# Mutating a nanobody against an ArsR-type protein

The nanobody covers a patch of helices and the neighbouring N-terminal tail of its target, an HTH arsR-type domain-containing protein from Actinomycetes. All structures and binding changes here are computed predictions, and none has been measured.

Target: MTLTRAERIELLQAVADPVRWAVLEELADTTKCVCDIRKRVPVPANLLSYHLKVLRDTGLVTATRRGRWIDYALADDARRLMHAALPGGPAEGPA

Starting nanobody: QVQLQESGGGLVQAGGSLRLSCAASGNTSILFSMGWYRQAPGKEREFVAAILRSGTTEYADSVKGRFTISRDNAKNTVYLQMNSLKPEDTAVYYCASRLQGYWGQGTQVTVSS

The two are predicted to dock like this:
């Protein structure tokens, strides 16, 4: 699937926020629960939940329930999607 | 994982209307961009319409003004209202999660002249 201009813009808008940028950095190489994310991204829990929802809604971050915990990870396609969203990028979505 | 199930297809005379539904279940937090595609016999699958979480829509030129895509986030459902149907709209219609590449099984739409 080819990304539309609107999809590309809205993906980039999701990344272009200081809190969401910091969250993506924390998840770049490892899965973390909310408490671990907050150790390095010190914002109120309700604000972090809002930003995590924005990232999940774009498909850049996945959430997995493990008992009473929610583990967050960078989606397998997240780097490819962010690259595809750039102006002049390959614009290829999933097949 | 996400499962997509289309419904609402059928046989209709030219000029008629149908409303397709795509119900999503599973990890529905990934439903940022949803789309409808169709495939006629002997042809490649083609884009019909898309809707983003923001409500922004996109349509293929062949359906603009006749088809309307919408979504109900409370029900995790996307709709395609198809008006002024033509025989060339005959196809299997597929729902897709555009960024993740999940596909439904398809629903047949047949428009008789």
């Amino acid at each position: 699937m080819t990304l539309t201009r609107a999809e590309r813009i809205e993906l980039l808008q999701a990344v272009a926020d200081p809190v969401r940028w910091a969250v993506l950095e924390e998840l770049a190489d490892t899965t973390k629960c909310v408490c671990d994310i907050r150790k390095r991204v010190p914002v109120p829990a309700n604000l972090l939940s809002y930003h995590l929802k924005v990232l999940r809604d774009t498909g850049l971050v996945t959430a997995t329930r493990r008992g009473r915990w929610i583990d967050y990870a960078l989606a397998d396609d997240a780097r490819r999607l962010m690259h595809a969203a750039l102006p002049g990028g390959p614009a290829e979505g999933p097949a | 994982q996400v499962q997509l199930q289309e419904s609402g297809g059928g046989l209709v005379q030219a000029g008629g209307s149908l409303r397709l539904s795509c119900a999503a279940s599973g990890n529905t937090s990934i439903l940022f961009s949803m789309g409808w595609y169709r495939q006629a016999p002997g042809k490649e699958r083609e884009f019909v319409a898309a809707i983003l979480r923001s409500g922004t829509t996109e349509y293929a030129d062949s359906v603009k003004g006749r088809f309307t895509i919408s979504r109900d986030n409370a029900k995790n459902t996307v709709y395609l209202q198809m008006n002024s149907l033509k025989p060339e709209d005959t196809a299997v219609y597929y729902c897709a999660s555009r960024l993740q590449g999940y596909w439904g099984q398809g629903t047949q739409v047949t428009v008789s002249s």

Numbering is sequential along each chain, with no antibody scheme applied. The nanobody's three binding loops, CDR1 to CDR3, initially meet target residues including Met1, Glu7, Glu10, Leu11 and Asp57. Each variant mutates the incumbent, the best nanobody so far, and is compared with it.

## 1. Positions 58 and 96

Is a firmer hold predicted with glutamate 58 to aspartate and alanine 96 to valine? Yes, firmer, and this variant becomes the incumbent.

In CDR2, Asp58 grazes target Thr4, whereas glutamate had no steady partner. In CDR3, Val96 loses alanine's faint contact with target Met1. These small changes do not explain the gain.

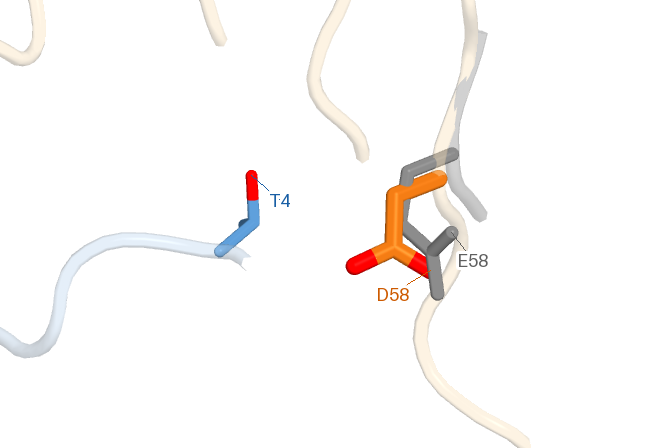
Glutamate 58 to aspartate near target Thr4, with the old side chain gray, the new one orange and target residues blue. These views use one predicted model apiece and draw its polar contacts as dashes; a bond that most other predictions lack is treated as absent in the text.

## 2. Positions 98 and 100

Would arginine 98 to asparagine with glutamine 100 to tryptophan mature the predicted affinity? No, it erodes sharply.

In CDR3, Arg98 lay against target Met1, hydrogen-bonded to the Thr2 backbone and formed a salt bridge with Glu7, while Gln100 only brushed the target. The variant has no reliable pose. Asparagine is shorter and uncharged, which may matter, as may tryptophan's bulk.

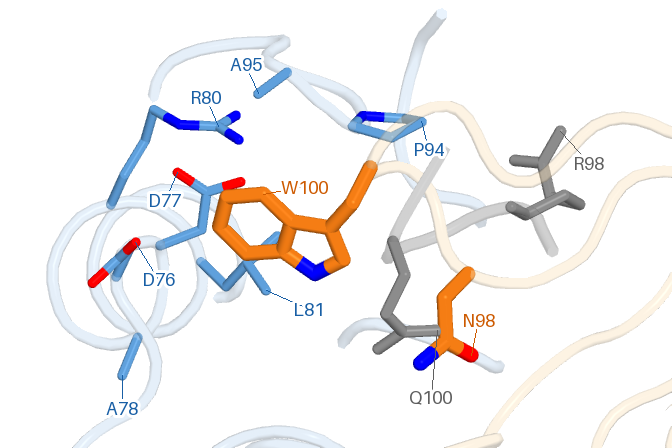
Arginine 98 to asparagine and glutamine 100 to tryptophan, overlaid on the earlier pose near target Asp77, Leu81 and Pro94.

## 3. Positions 32 and 98

Should phenylalanine 32 to threonine with arginine 98 to tryptophan keep, gain or lose binding? A large loss is expected.

The CDR1 ring of Phe32 rested on target Glu7, Glu10, Leu11, Asp57 and Thr58. Threonine offers far less surface, and tryptophan cannot replace arginine's salt bridge. Either could explain why no convincing pose emerges.

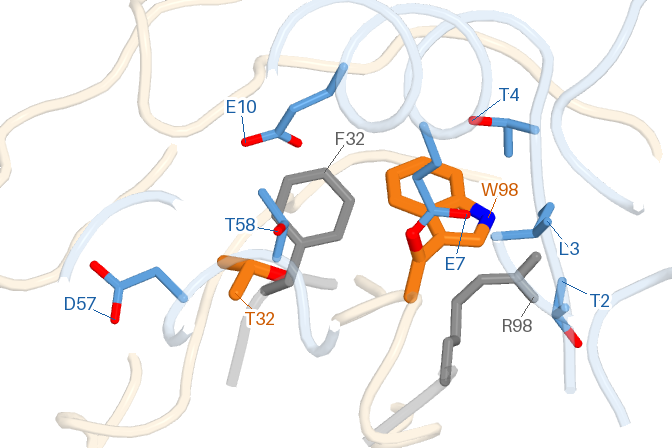
Phenylalanine 32 to threonine and arginine 98 to tryptophan, with target Thr2, Glu7, Glu10 and Asp57.

## 4. Positions 53 and 54

Would arginine 53 to glycine and serine 54 to aspartate tighten the modelled grip? No, it loosens.

These CDR2 mutations give up packing on target Asp57 and serine's hydrogen bond to target Glu10. Both new residues merely skim Glu10, and the pose shifts. Aspartate may be repelled by that like charge.

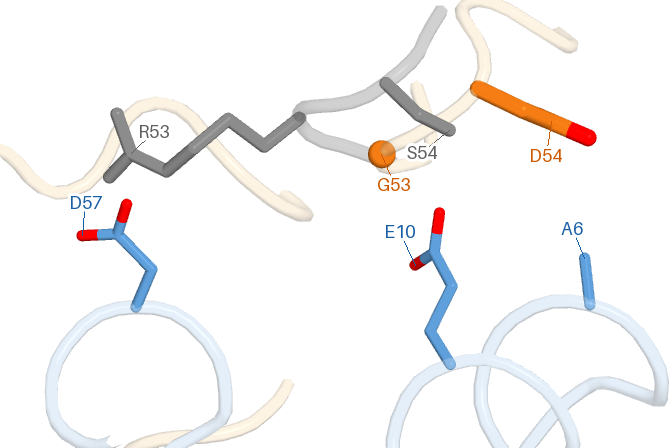
Arginine 53 to glycine and serine 54 to aspartate, with target Ala6, Glu10 and Asp57.

## 5. Positions 52 and 99

Does leucine 52 to lysine with leucine 99 to isoleucine improve computed affinity? No, it falls steeply.

Leu52 in CDR2 lay on target Ala6, Glu7 and Glu10, and Leu99 in CDR3 on target Leu3, Glu7, Leu11 and Leu81. No dependable pose remains. Lysine might seem suited to glutamates, but leucine's shape may matter more at one or both sites.

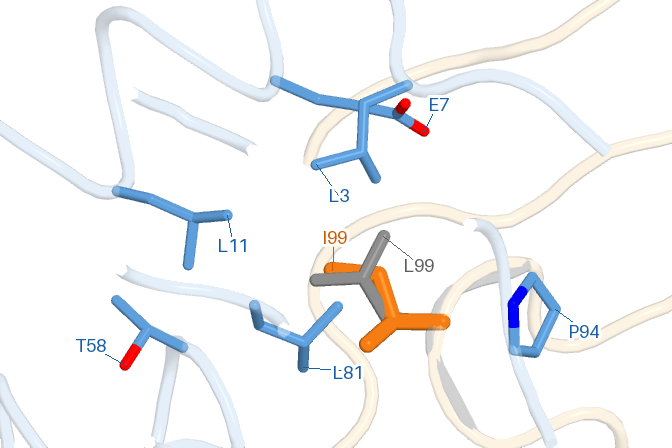
Leucine 99 to isoleucine, overlaid on the earlier pose near target Leu3, Leu11 and Leu81.

## 6. Positions 54 and 98

How is binding expected to respond to serine 54 to arginine and arginine 98 to leucine? It is likely to drop heavily.

The originals bonded to target Glu10 and Glu7, respectively, and the variant cannot be placed with confidence. Adding an arginine in CDR2 does not appear to compensate for removing the one in CDR3.

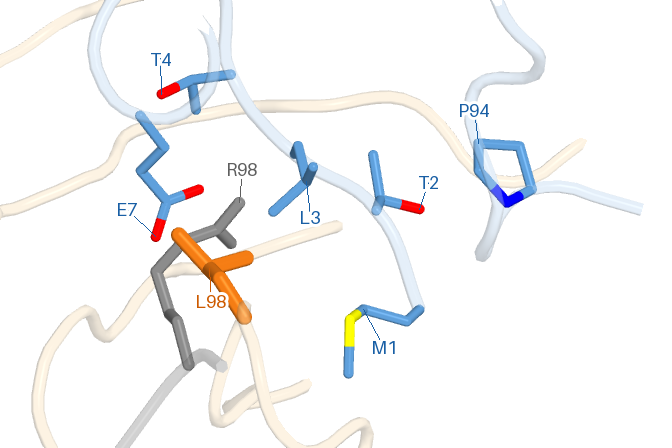
Arginine 98 to leucine, with target Met1, Thr2 and Glu7.

## 7. Positions 28 and 100

With threonine 28 to serine and glutamine 100 to arginine, would the predicted hold be firmer? Yes, and both mutations join the incumbent.

Arg100 turns a glancing contact into a salt bridge with target Asp77 and a hydrogen bond to the target's Gly59 backbone, as suits a long, positive side chain. In CDR1, Ser28 gains a hydrogen bond to target Asp57. Together these seem to outweigh nanobody Leu99 losing target Leu3, Glu7 and Leu11.

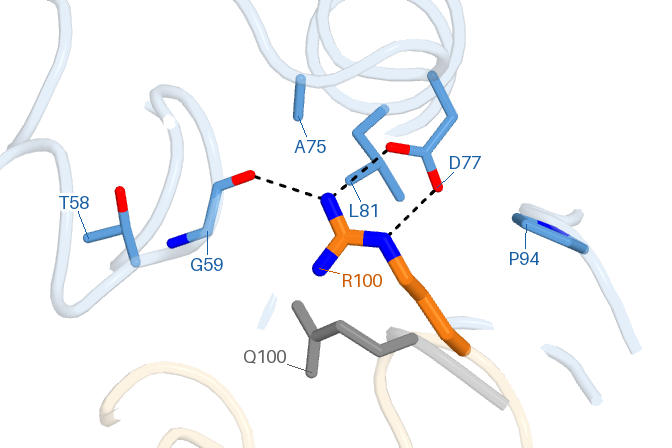
Glutamine 100 to arginine, with target Gly59 and Asp77.

## 8. Positions 33 and 99

Would serine 33 to glycine with leucine 99 to tyrosine count as maturation? No, predicted affinity erodes badly.

Glycine loses the CDR1 hydrogen bond to target Glu7. Tyr99 trades target Leu81 for broader packing and a hydrogen bond to Glu10, but nanobody Phe32 slips off target Glu7 and Leu11. The new contacts may come at the expense of better ones.

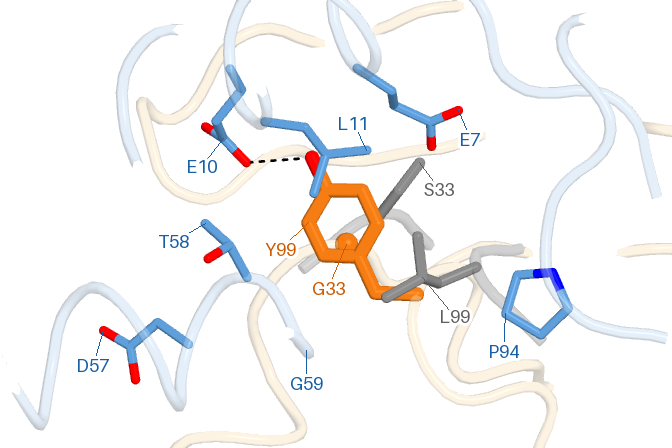
Serine 33 to glycine and leucine 99 to tyrosine, with target Glu7, Glu10 and Leu11.

## 9. Positions 53 and 100

Is arginine 53 to leucine with arginine 100 to glutamine expected to gain binding or lose it? It is likely to lose.

Leu53 still packs on target Asp57 and removes a like charge near target Lys53, but forfeits the salt bridge to Asp57. Gln100 loses target Asp77 and only grazes Gly59. Either lost charge pair could be responsible.

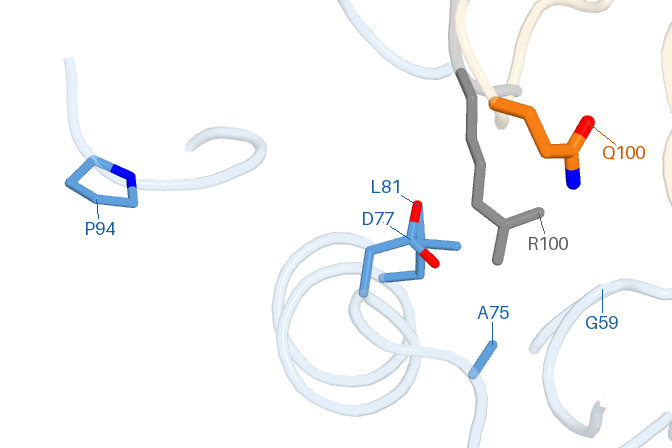
Arginine 100 to glutamine, with target Gly59 and Asp77.

## 10. Positions 54 and 101

Would serine 54 to tyrosine and glycine 101 to tyrosine grip more firmly? No, the prediction is much weaker, with no trustworthy pose.

Tyrosine keeps a hydroxyl but holds it much farther out than the serine that bonded to target Glu10. Gly101 had no steady contact, though its flexibility may help shape CDR3.

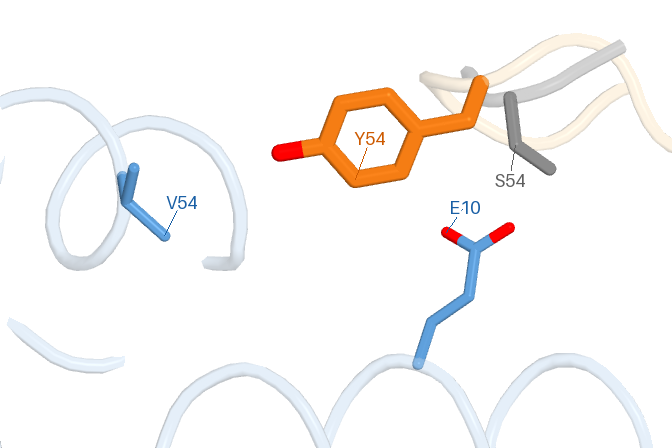
Serine 54 to tyrosine, with target Glu10 and Val54.

## 11. Positions 28 and 32

Does serine 28 to threonine with phenylalanine 32 to leucine raise modelled affinity? No, it declines markedly.

Thr28 loses the hydrogen bond to target Asp57. Leu32 keeps target Glu10, Leu11 and Thr58 but no longer packs on Glu7, and nanobody Leu99 leaves target Leu81. Hydrophobicity alone may not substitute for a broad ring.

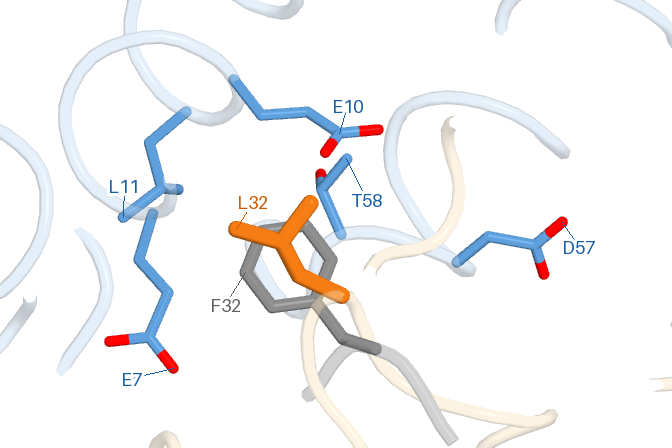
Phenylalanine 32 to leucine, with target Glu7, Glu10, Leu11 and Thr58.

## 12. Positions 58 and 100

What is the forecast for aspartate 58 to glutamate and arginine 100 to glutamine? Much predicted binding is lost.

Both restore starting residues. Glu58 gains packing on target Thr4, but Gln100 lacks arginine's bonds to target Gly59 and Asp77, and the pose moves. This supports a role for Arg100 without isolating it.

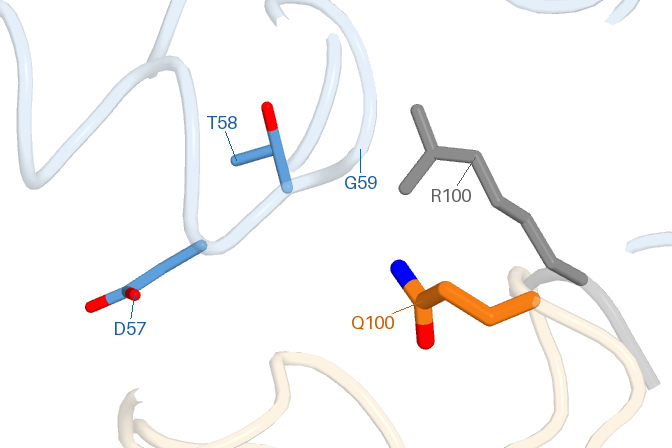
Arginine 100 to glutamine near target Asp57, Thr58 and Gly59, with the old nanobody overlaid on the new pose.

## 13. Positions 33 and 101

Might serine 33 to glycine and glycine 101 to valine strengthen the computed hold? No, it weakens greatly, and no credible pose is found.

Glycine lacks the hydroxyl that bonded to target Glu7. Branched valine may also constrain CDR3 at a position that had no steady target partner.

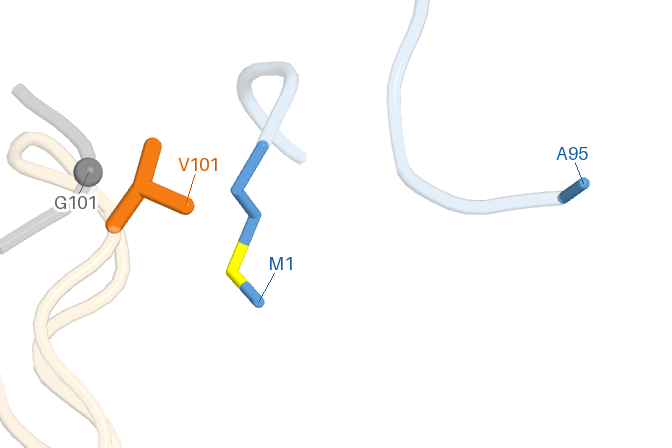
Glycine 101 to valine, with target Met1 and Ala95.

## 14. Positions 30 and 53

Would isoleucine 30 to asparagine with arginine 53 to isoleucine mature affinity? Yes, it is predicted to, and this variant takes over as incumbent.

Neither residue at CDR1 position 30 steadily touches the target. Ile53 keeps packing on target Asp57, giving up the salt bridge but possibly relieving repulsion from target Lys53. Nanobody Phe32 gains target Asp57 and nanobody Thr56 hydrogen-bonds to target Glu10, while Ser28 loses its bond. Leucine removed the same charge in variant 9, perhaps with any benefit masked by losing Arg100.

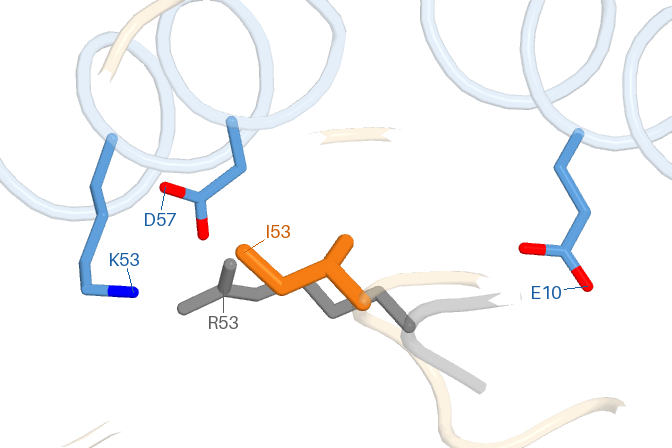
Arginine 53 to isoleucine, with target Glu10, Lys53 and Asp57.

## 15. Positions 54 and 98

Is binding likely to rise, hold or fall with serine 54 to threonine and arginine 98 to glycine? A severe fall is predicted, without a reliable pose.

Threonine retains a hydroxyl for target Glu10, though its methyl might crowd the site. Glycine removes the whole side chain that joined target Met1, Thr2 and Glu7, making it the likelier cause.

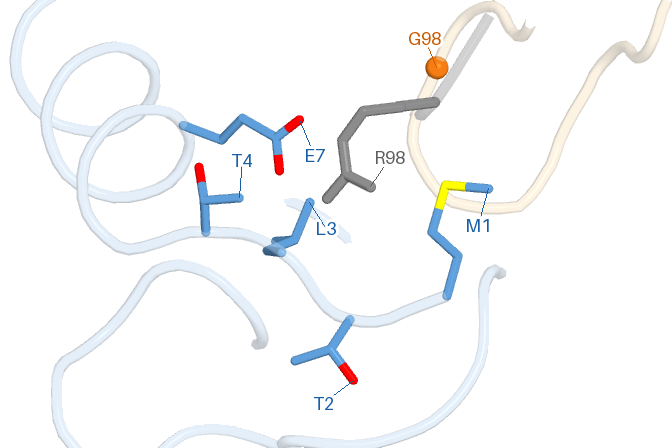
Arginine 98 to glycine, overlaid on the earlier pose near target Met1, Thr2 and Glu7.

## 16. Positions 29 and 54

Would serine 29 to aspartate and serine 54 to tyrosine hold the target more firmly? No, far less firmly in the model.

In CDR1, Asp29 replaces faint contacts with a salt bridge to target Arg56 and a hydrogen bond to the target's Ala63 backbone. Tyr54, however, loses serine's bond to target Glu10, which may cost more than those additions bring.

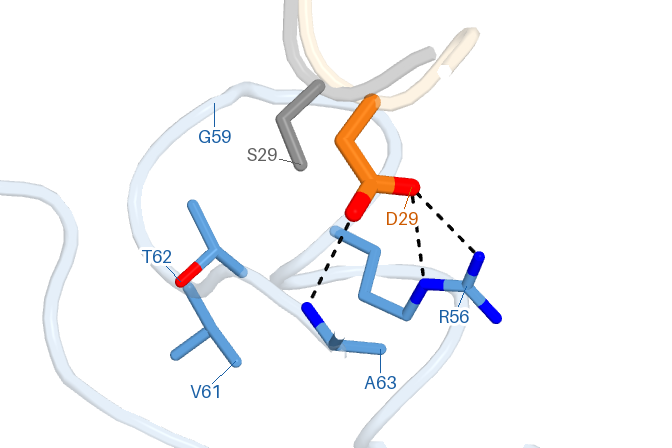
Serine 29 to aspartate, with target Arg56 and Ala63.

## 17. Positions 33 and 98

Is serine 33 to alanine with arginine 98 to glycine a maturing change? No, predicted affinity suffers greatly.

Both original side chains bonded to target Glu7, and neither replacement can. The lack of a convincing pose fits the idea that this glutamate anchors the interface.

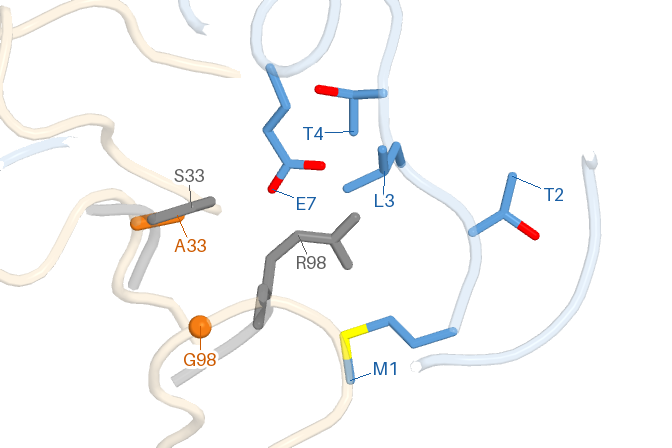
Serine 33 to alanine and arginine 98 to glycine, overlaid on the earlier pose near target Met1 and Glu7.

## 18. Positions 28 and 100

Should serine 28 to tryptophan with arginine 100 to tyrosine keep binding? No, a substantial loss is expected.

Trp28 packs on target Arg56, which serine only brushed. Tyr100 keeps the hydrogen bond to the target's Gly59 backbone and touches Asp77, but cannot form a salt bridge, suggesting that charge matters here. Framework Trp103 of the nanobody also leaves target Met1.

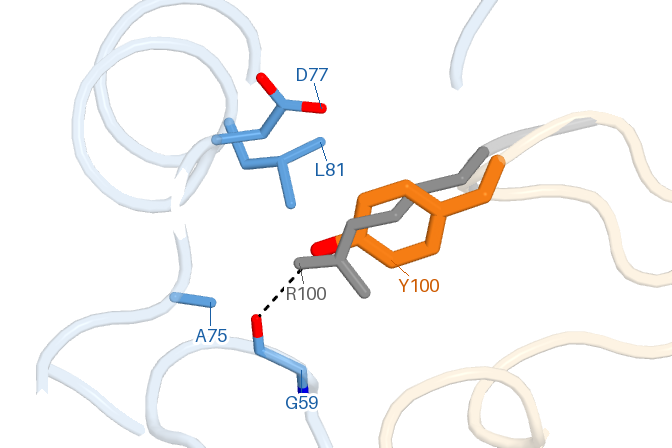
Arginine 100 to tyrosine, with target Gly59 and Asp77.

## 19. Positions 28 and 96

Would serine 28 to glycine and valine 96 to leucine firm up the predicted grip? No, it becomes far weaker.

Gly28 loses a light contact with target Arg56. Leu96 packs on target Met1, which valine only grazed, but nanobody Trp103 loses Met1 and Phe32 loses target Asp57. The longer side chain may displace useful packing.

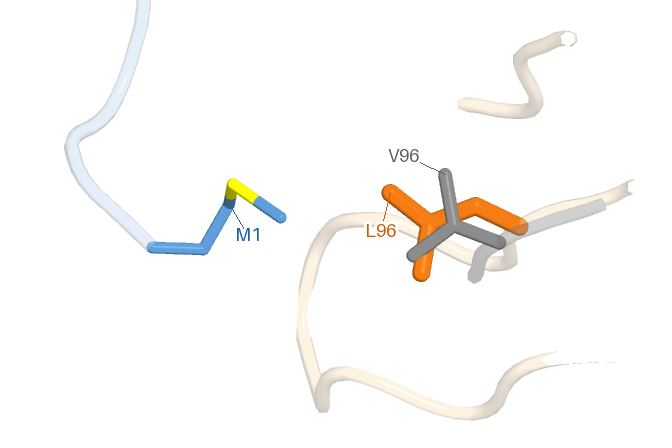
Valine 96 to leucine, with target Met1.

## The resulting nanobody

Variant 14 is the best overall, carrying Ser28, Asn30, Ile53, Asp58, Val96 and Arg100. Its predicted binding is far better than the starting nanobody's, and its interface is modelled with confidence.

Final nanobody: QVQLQESGGGLVQAGGSLRLSCAASGNSSNLFSMGWYRQAPGKEREFVAAILISGTTDYADSVKGRFTISRDNAKNTVYLQMNSLKPEDTAVYYCVSRLRGYWGQGTQVTVSS

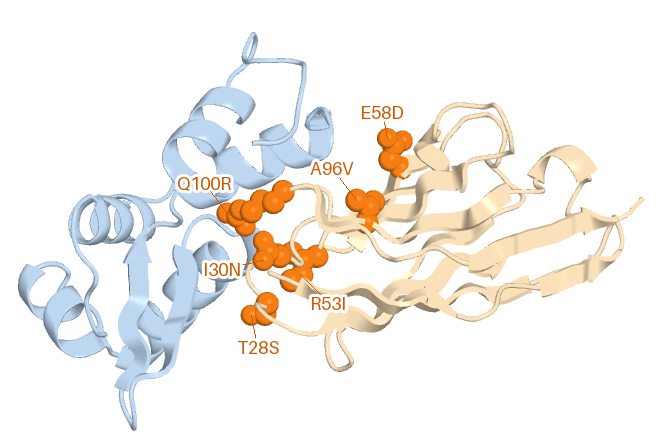
The whole final complex, with the target pale blue, the nanobody pale orange and side chains that differ from the start as orange spheres.

## What this target wants

Mutations came in pairs, so each preference is an inference. The predictions favor nanobody side chains that complement the target's acids: Arg98 and Ser33 for Glu7, the small hydroxyls of Ser54 and Thr56 for Glu10, and Arg100 for Asp77. Near target Lys53, they favor uncharged isoleucine at nanobody position 53.

For packing, they favor the nanobody's aromatic Phe32 across the helices, leucines at 52 and 99, and framework Tyr37 and Trp103 against target Met1. They argue against replacing Arg98 or Arg100, stripping the hydroxyl from 33, shrinking 32, or adding bulk at 54 or 101, or beyond valine at 96. Above all, they disfavor buying new contacts at the cost of those around target Glu7 and Glu10.